A binder for this site on a transposase from the Terrabacteria group has to satisfy mixed chemistry. Aromatic and aliphatic side chains lie among acidic and basic ones, spread over strands, loops and short stretches of helix. Covering the nonpolar groups releases water, but any charge or backbone group buried along with them needs a new partner.

The target sequence was: MTLPDLEVERVQRCCVAGVLDEARHKVRVQCDIAARHLTITERGPPWREDLGPDWTNFPIARLRYTTATKTWTLYWRDRNQRFHRYYLLKPSSHIQDLLTEIHNDPTGIFWG

The starting design, a helical minibinder of 67 residues, was: QKASKEQLKFAFRIARLAMHEILKKLPGDPRDLFLEFVEKQVPDSLKKNLSDKDIDKLFKKVIDYFQ

Folding the sequences together gives this model.
């Protein structure tokens, strides 16, 4: 089973919309697609010679799909780069509920 | 000039992203590296609204995030 296409497309659109136009050359947000989850990742360009040429990756959220229940579960990422279930939002059959929670970020855990 | 809350939150996102790499890869005083980052990477439209005190608060917030 693959992830639901329309909901995946909604996440991709939110990632594009989540960066101010004036900052698009300084930060980007992307949606990394895996078999059973999406990962929202901030990326930044190299800004010193000794950092090398590659853009950095900073994952901030993961949306895991459970096929049996057809629901999405939201995860947050700690300082040690481990994902934990975000208990303030119950799993939802509507990915927009997760996207709205990430955007509003009531605890500051996603965007700081 | 006074930065909006949205501008301050966005400045923090850029700084967190940049300092993640600095703290892992680069020797030197984190404050000096942070100031170099601000000079080079924060957009001018944002930077013109950031006071020295805003910049100090931003640095402390970023360091606290990684500790």
């Amino acid at each position: 089973m693959t992830l639901p296409d329309l909901e995946v497309e909604r996440v991709q659109r939110c990632c594009v919309a989540g960066v101010l136009d004036e900052a698009r050359h300084k930060v980007r947000v992307q949606c990394d697609i895996a078999a059973r989850h999406l990962t929202i990742t901030e990326r930044g360009p190299p800004w010193r010679e000794d950092l090398g040429p590659d853009w950095t990756n900073f994952p901030i959220a993961r949306l895991r799909y459970t096929t049996a229940t057809k629901t999405w579960t939201l995860y947050w990422r700690d300082r040690n780069q481990r994902f934990h279930r975000y208990y303030l939002l119950k799993p939802s059959s509507h990915i927009q509920d997760l996207l709205t929670e990430i955007h509003n970020d009531p605890t500051g855990i996603f965007w700081g | 000039q006074k930065a909006s809350k949205e501008q301050l939150k966005f400045a923090f996102r850029i700084a967190r992203l940049a300092m993640h790499e600095i703290l892992k890869k680069l020797p030197g005083d984190p404050r000096d590296l942070f100031l170099e980052f601000v000079e080079k990477q924060v957009p001018d439209s944002l930077k013109k609204n950031l006071s020295d005190k805003d910049i100090d608060k931003l640095f402390k917030k970023v360091i606290d995030y990684f500790q």

All structures and binding outcomes here were computed, and none was measured. Each mutant was built on the current lead, initially the starting design, and compared with it. Residues belong to the binder unless marked as the target's.

The first edit, F37A, removed a ring in helix 2 that rested against target Trp47. Predicted affinity rose sharply, and the mutant became the current lead. Ala37 still reached that tryptophan, while Lys40 gained contact with it and the Ala18 backbone hydrogen-bonded to it. The phenyl ring had probably crowded the space the indole needed.

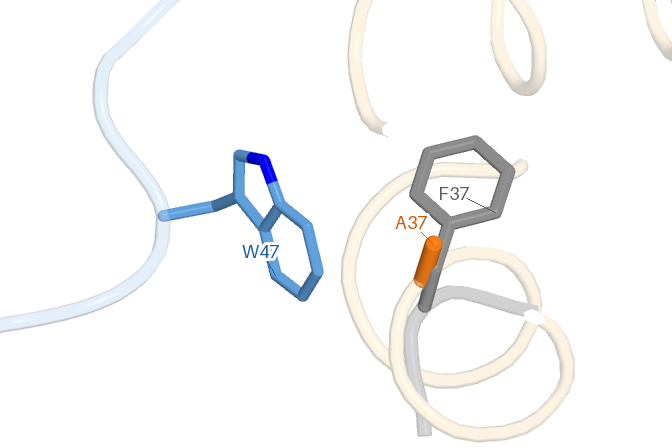
F37A beside target Trp47, with the old side chain gray, the new one orange and target residues blue. These views use one predicted model apiece and draw its polar contacts as dashes; the text goes by what most predictions agree on, which may be fewer bonds.

Q7K/A18P changed two helix 1 residues: Gln7, hydrogen-bonded to target Glu22, and Ala18, which met target Trp47. The pair came out far behind in the prediction. Lys7 formed a salt bridge with the glutamate, but the backbone hydrogen bond at position 18 disappeared, as did the bond from Arg16 to target Phe110. Proline may have distorted the helix, although the edits were not separated.

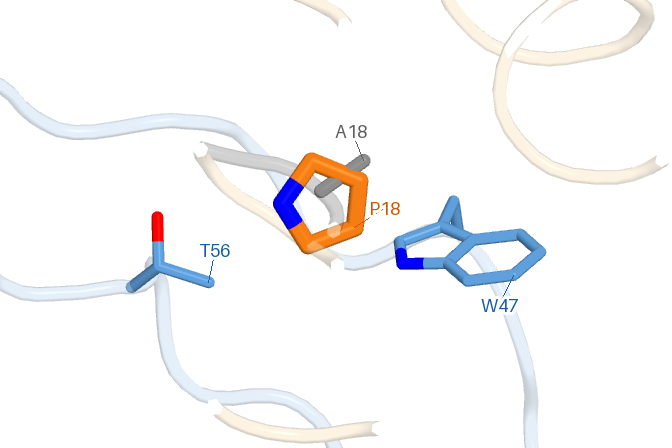
A18P with target Trp47 and Thr56.

F10P replaced a helix 1 ring that covered target Val19, Leu20 and Ala23. The edit was predicted to be damaging. Pro10 left that patch and only grazed target Glu22, suggesting a cost from lost nonpolar burial, perhaps compounded by helix strain.

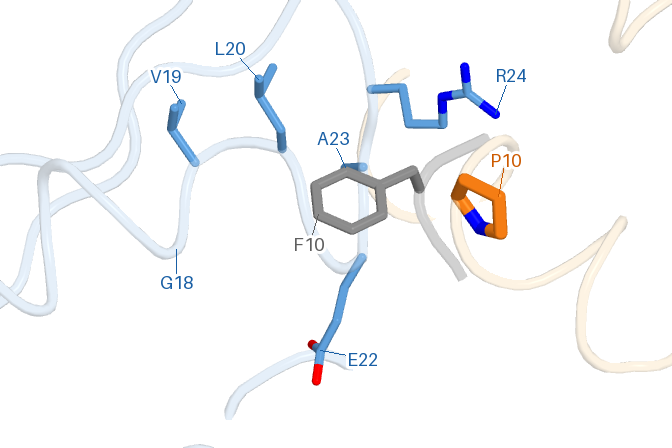
F10P near target Val19, Leu20, Glu22 and Ala23.

F10M/L46I altered the same phenylalanine together with Leu46, which lay against target Glu22 from helix 3. This mutant came out ahead in the prediction and became the current lead. Both new residues kept their predecessors' partners, and Arg13 gained a hydrogen bond to the backbone of target Gly18. Flexible methionine may have fitted the nonpolar patch more comfortably, but either edit could have supplied the gain.

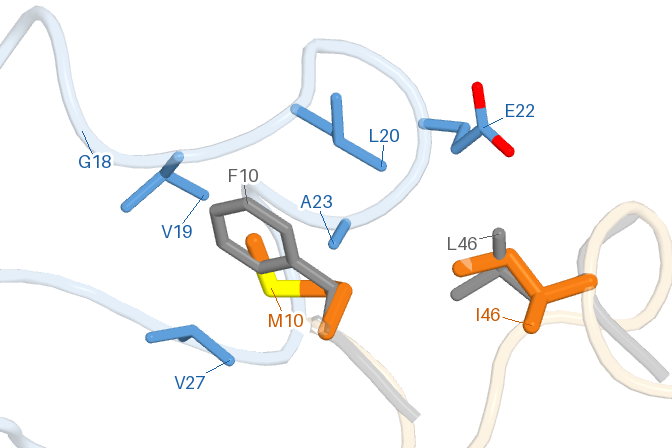
F10M/L46I with target Gly18, Val19, Leu20, Glu22 and Ala23.

In helix 2, Q41Y replaced a glutamine that hydrogen-bonded to target Lys26 and touched target Trp47. Predicted affinity fell steeply. Tyr41 bonded instead to the backbone of target Pro46 and Trp47, while Leu26 lost target Asp50 and Glu36 lost its packing against target Arg48. A rigid ring may have disturbed the fit along this target loop by more than its new bonds repaid.

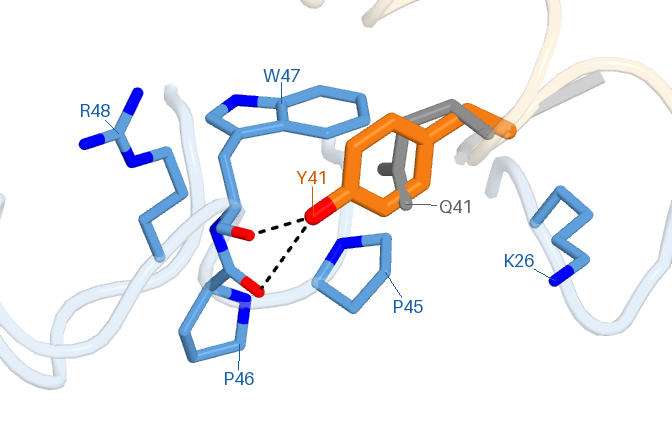
Q41Y among target Lys26, Pro46, Trp47 and Arg48.

E36V removed a helix 2 carboxylate that formed a salt bridge with target Arg48 and lay beside target Trp47. The prediction was essentially unchanged, so the current lead stayed. Val36 retained only the tryptophan contact. The salt bridge apparently added little overall, as is common when water competes for both charges.

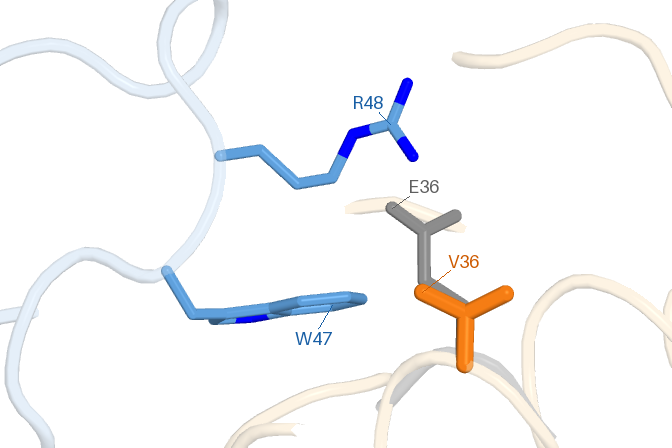
E36V beside target Trp47 and Arg48.

R13G/Y65G deleted two side chains. Arg13 in helix 1 had paired with target Glu42 and contacted target Gly18 and Trp111, while Tyr65 in helix 4 had touched target Phe58. The mutant came out far behind in the prediction, and its position on the target could not be modelled reliably. Lost interactions and glycine's tendency to loosen helices were both plausible causes, with neither position isolated.

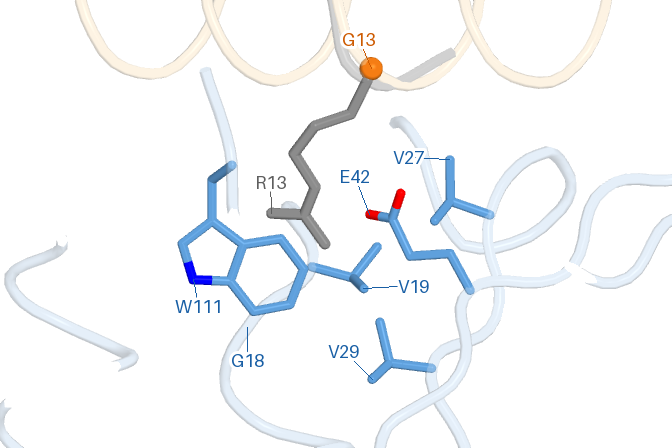
R13G laid onto the earlier design's pose, with target Gly18, Glu42 and Trp111.

I14W/A18Y put aromatic rings into helix 1, where Ile14 had touched target Val27 and Ala18 had met target Trp47. The combination was predicted to be severely damaging. Both new residues reached target Lys26, but position 18 lost its backbone bond to the target tryptophan, and Lys40 lost contact with it too. There was probably too little room for so much added bulk.

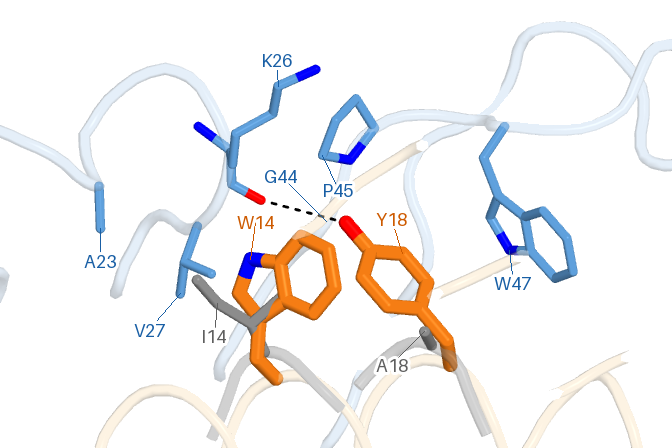
I14W/A18Y with target Lys26, Val27 and Trp47.

R16I/K61S removed two positive charges. Arg16 in helix 1 had formed a salt bridge with target Glu42, leaned on target Phe58 and bonded to the backbone of target Phe110; Lys61 in helix 4 had touched target Gly112. Predicted affinity dropped heavily, and no dependable binding arrangement emerged. Isoleucine's inability to replace arginine's polar bonds offered one explanation, though K61S may have contributed.

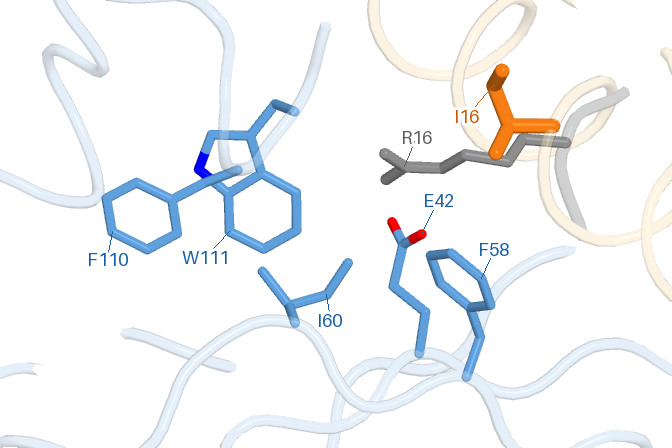
R16I laid onto the earlier design's pose, with target Glu42, Phe58 and Phe110.

L17N/H20T changed Leu17, which lay across target Glu42, Arg43, Gly44 and Phe58, and its helix 1 neighbor His20, which shared that phenylalanine. The pair was predicted to be tolerated, roughly level with the current lead, and was not kept. Asn17 hydrogen-bonded to target Glu42 and, through backbone, to target Thr56, which Thr20 also touched. New polar contacts may have offset the lost packing.

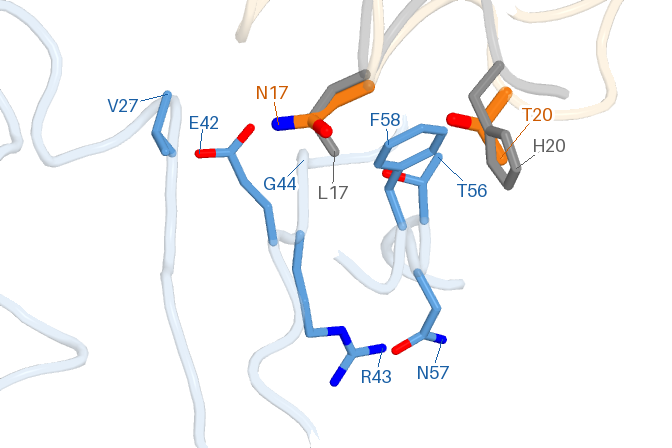
L17N/H20T with target Glu42, Thr56 and Phe58.

L33V/E36D shortened two helix 2 residues facing target Trp47 and Arg48, Leu33 at the margin of contact and Glu36 in its salt bridge. Predicted affinity fell a long way. Asp36 preserved the bridge, yet Leu26 lost target Arg48 and Asp50. Valine and aspartate both favor helices less than the residues they replaced, so helix 2 may have suffered; the contacts alone did not explain so large a loss.

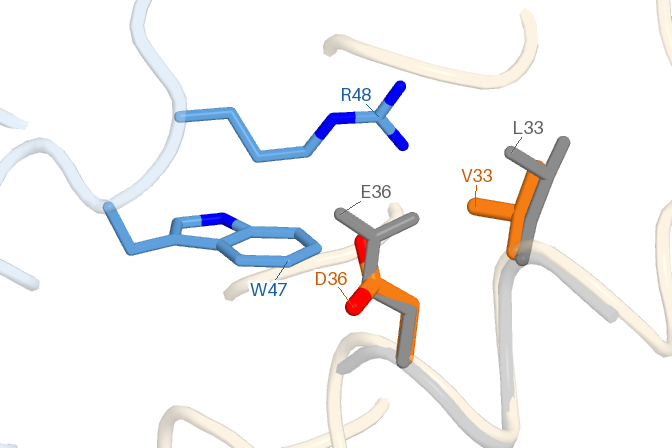
L33V/E36D beside target Trp47 and Arg48.

Q41R returned to the glutamine between target Lys26 and Trp47. The mutant came out about even in the prediction and was not carried forward. Arg41 bonded to the lysine's backbone and still touched the tryptophan, suggesting that a flexible polar chain could fit where tyrosine had fared badly.

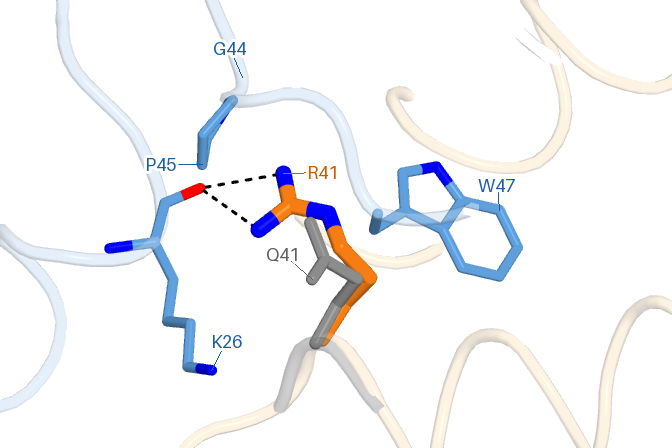
Q41R with target Lys26 and Trp47.

E21L/I46N replaced Glu21 in helix 1, next to target Thr56, and Ile46, next to target Glu22. A large fall in predicted affinity followed. Leu21 added contact with target Leu51, but Asn46 scarcely reached the glutamate, and Met10 lost target Val19 and Leu20. A nonpolar residue at position 46 may have supported that end of the interface, although the pairing left this uncertain.

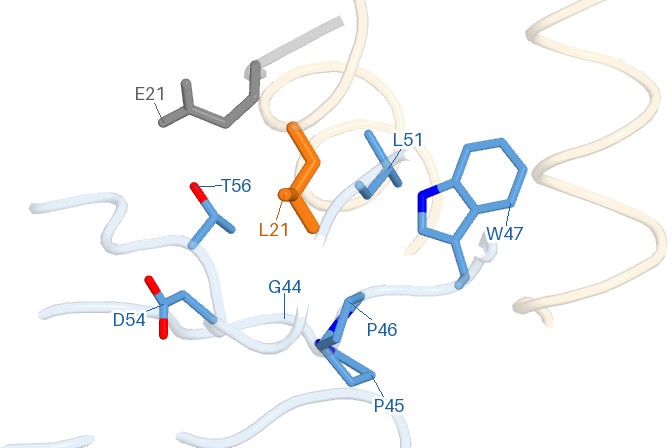
E21L near target Leu51 and Thr56.

F12Y/I22G edited helix 1 at Phe12, against target Trp111 and Gly112, and at Ile22, against target Trp47. The pair was predicted to be advantageous and became the current lead. Tyr12 kept the same partners and Gly22 made only glancing contact, while Leu26 now reached target Trp47 and Lys40 bonded to its backbone. Removing bulk may have let that loop settle closer, but a contribution from the tyrosine hydroxyl could not be excluded.

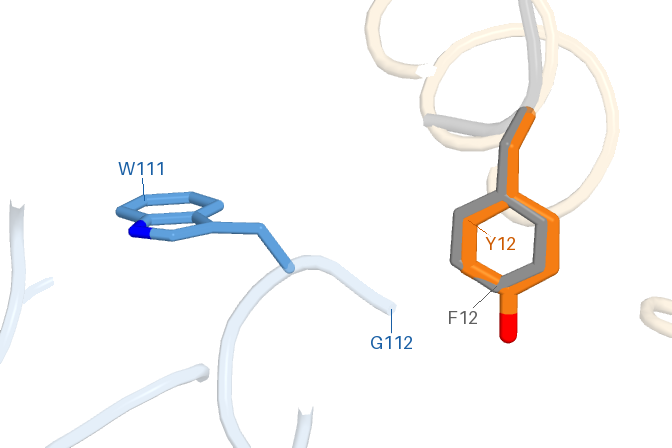
F12Y beside target Trp111 and Gly112.

K25Y/A37W enlarged Lys25, which touched target Leu51 from the end of helix 1, and Ala37, beside target Trp47. The prediction put this mutant far behind. Both rings kept those partners, but Lys40 lost its packing and hydrogen bond with the target tryptophan. Renewed crowding at position 37 seemed likely, though Tyr25 was not tested alone.

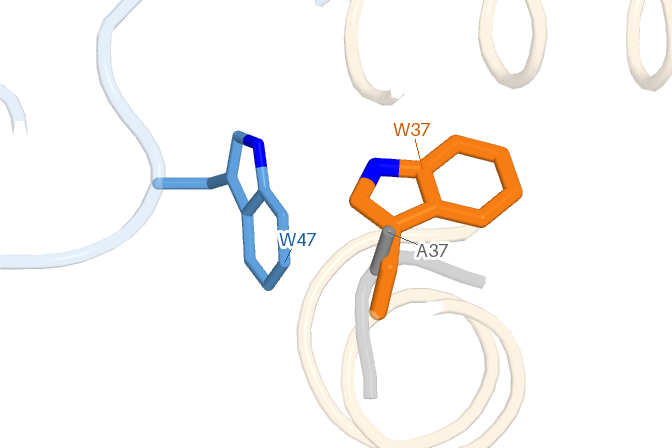
A37W beside target Trp47.

R16V/E36W replaced two salt-bridging residues, Arg16 opposite target Glu42 and Glu36 opposite target Arg48. It was predicted to be highly damaging, and the modelled complex was too uncertain to interpret. Since valine had been tolerated at position 36, suspicion fell on the missing arginine, although a bulky tryptophan could have carried its own cost.

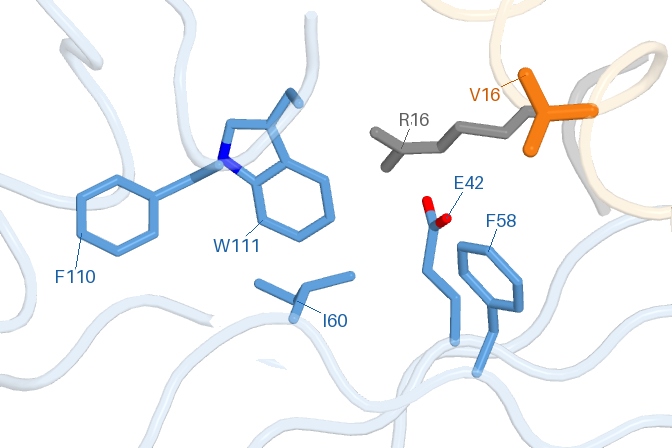
R16V with target Glu42, Phe58 and Phe110.

A37F restored the starting residue in place of the alanine touching target Trp47. Predicted affinity fell. Gln7 and Ser45 gained hydrogen bonds to target Glu22, but Lys40 again lost both interactions with the tryptophan. This single edit supported the inference that a large ring at position 37 obstructed a better fit.

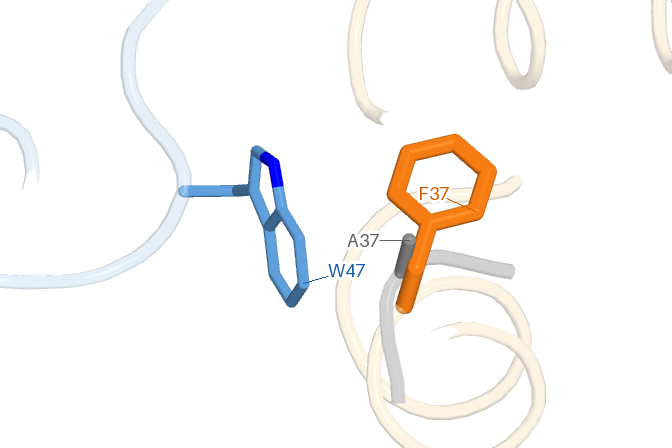
A37F beside target Trp47.

R16L changed only the arginine that linked target Glu42, Phe58 and Phe110. The mutant came out far behind in the prediction, with no trustworthy placement on the target. Leucine suits helices well, so the loss more likely reflected the missing charge, reach and hydrogen bonds of arginine.

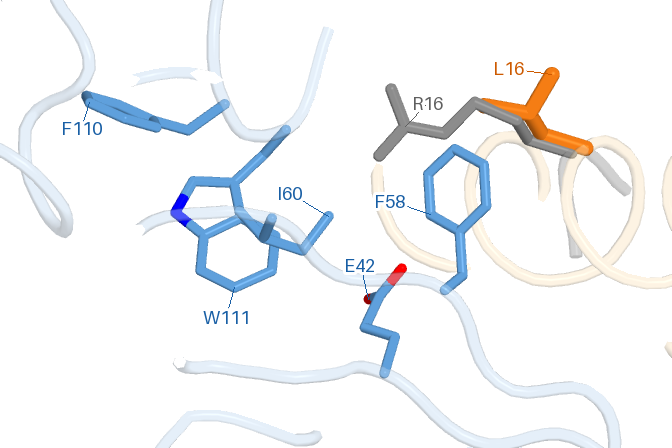
R16L laid onto the earlier design's pose, with target Glu42, Phe58 and Phe110.

The best design overall carried F10M/F12Y/I22G/F37A/L46I and came out far ahead of the start in the prediction. Its sequence was: QKASKEQLKMAYRIARLAMHEGLKKLPGDPRDLFLEAVEKQVPDSIKKNLSDKDIDKLFKKVIDYFQ

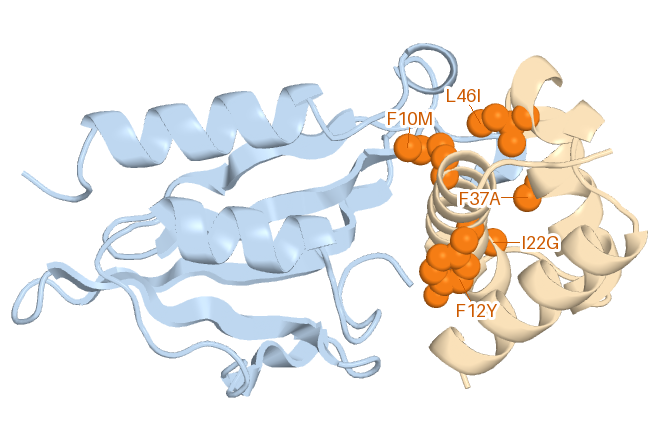
The whole final complex, with the target pale blue, the binder pale orange and side chains that differ from the start as orange spheres.

Taken together, the predictions favored a binder whose first helix presented arginine to target Glu42. The evidence was clearest for Arg16, which also engaged target Phe58 and the backbone of target Phe110; Arg13 was supported only by a double mutant. Position 10 did best with a nonpolar side chain covering target Val19, Leu20 and Ala23, as methionine did in company with Ile46. Tyrosine at position 12 covered target Trp111, while positions 17 and 20 together accepted small polar residues.

Around target Trp47, the predictions favored leaving room: alanine at positions 18 and 37, possibly glycine at 22, and a flexible polar residue at 41, with Leu26 and Lys40 closing around the target residue. The salt bridge from position 36 appeared dispensable. They argued against proline in the first helix, aliphatic replacements for Arg16, shortening positions 33 and 36 together, and aromatic rings crowded around target Trp47, even where those rings brought new contacts.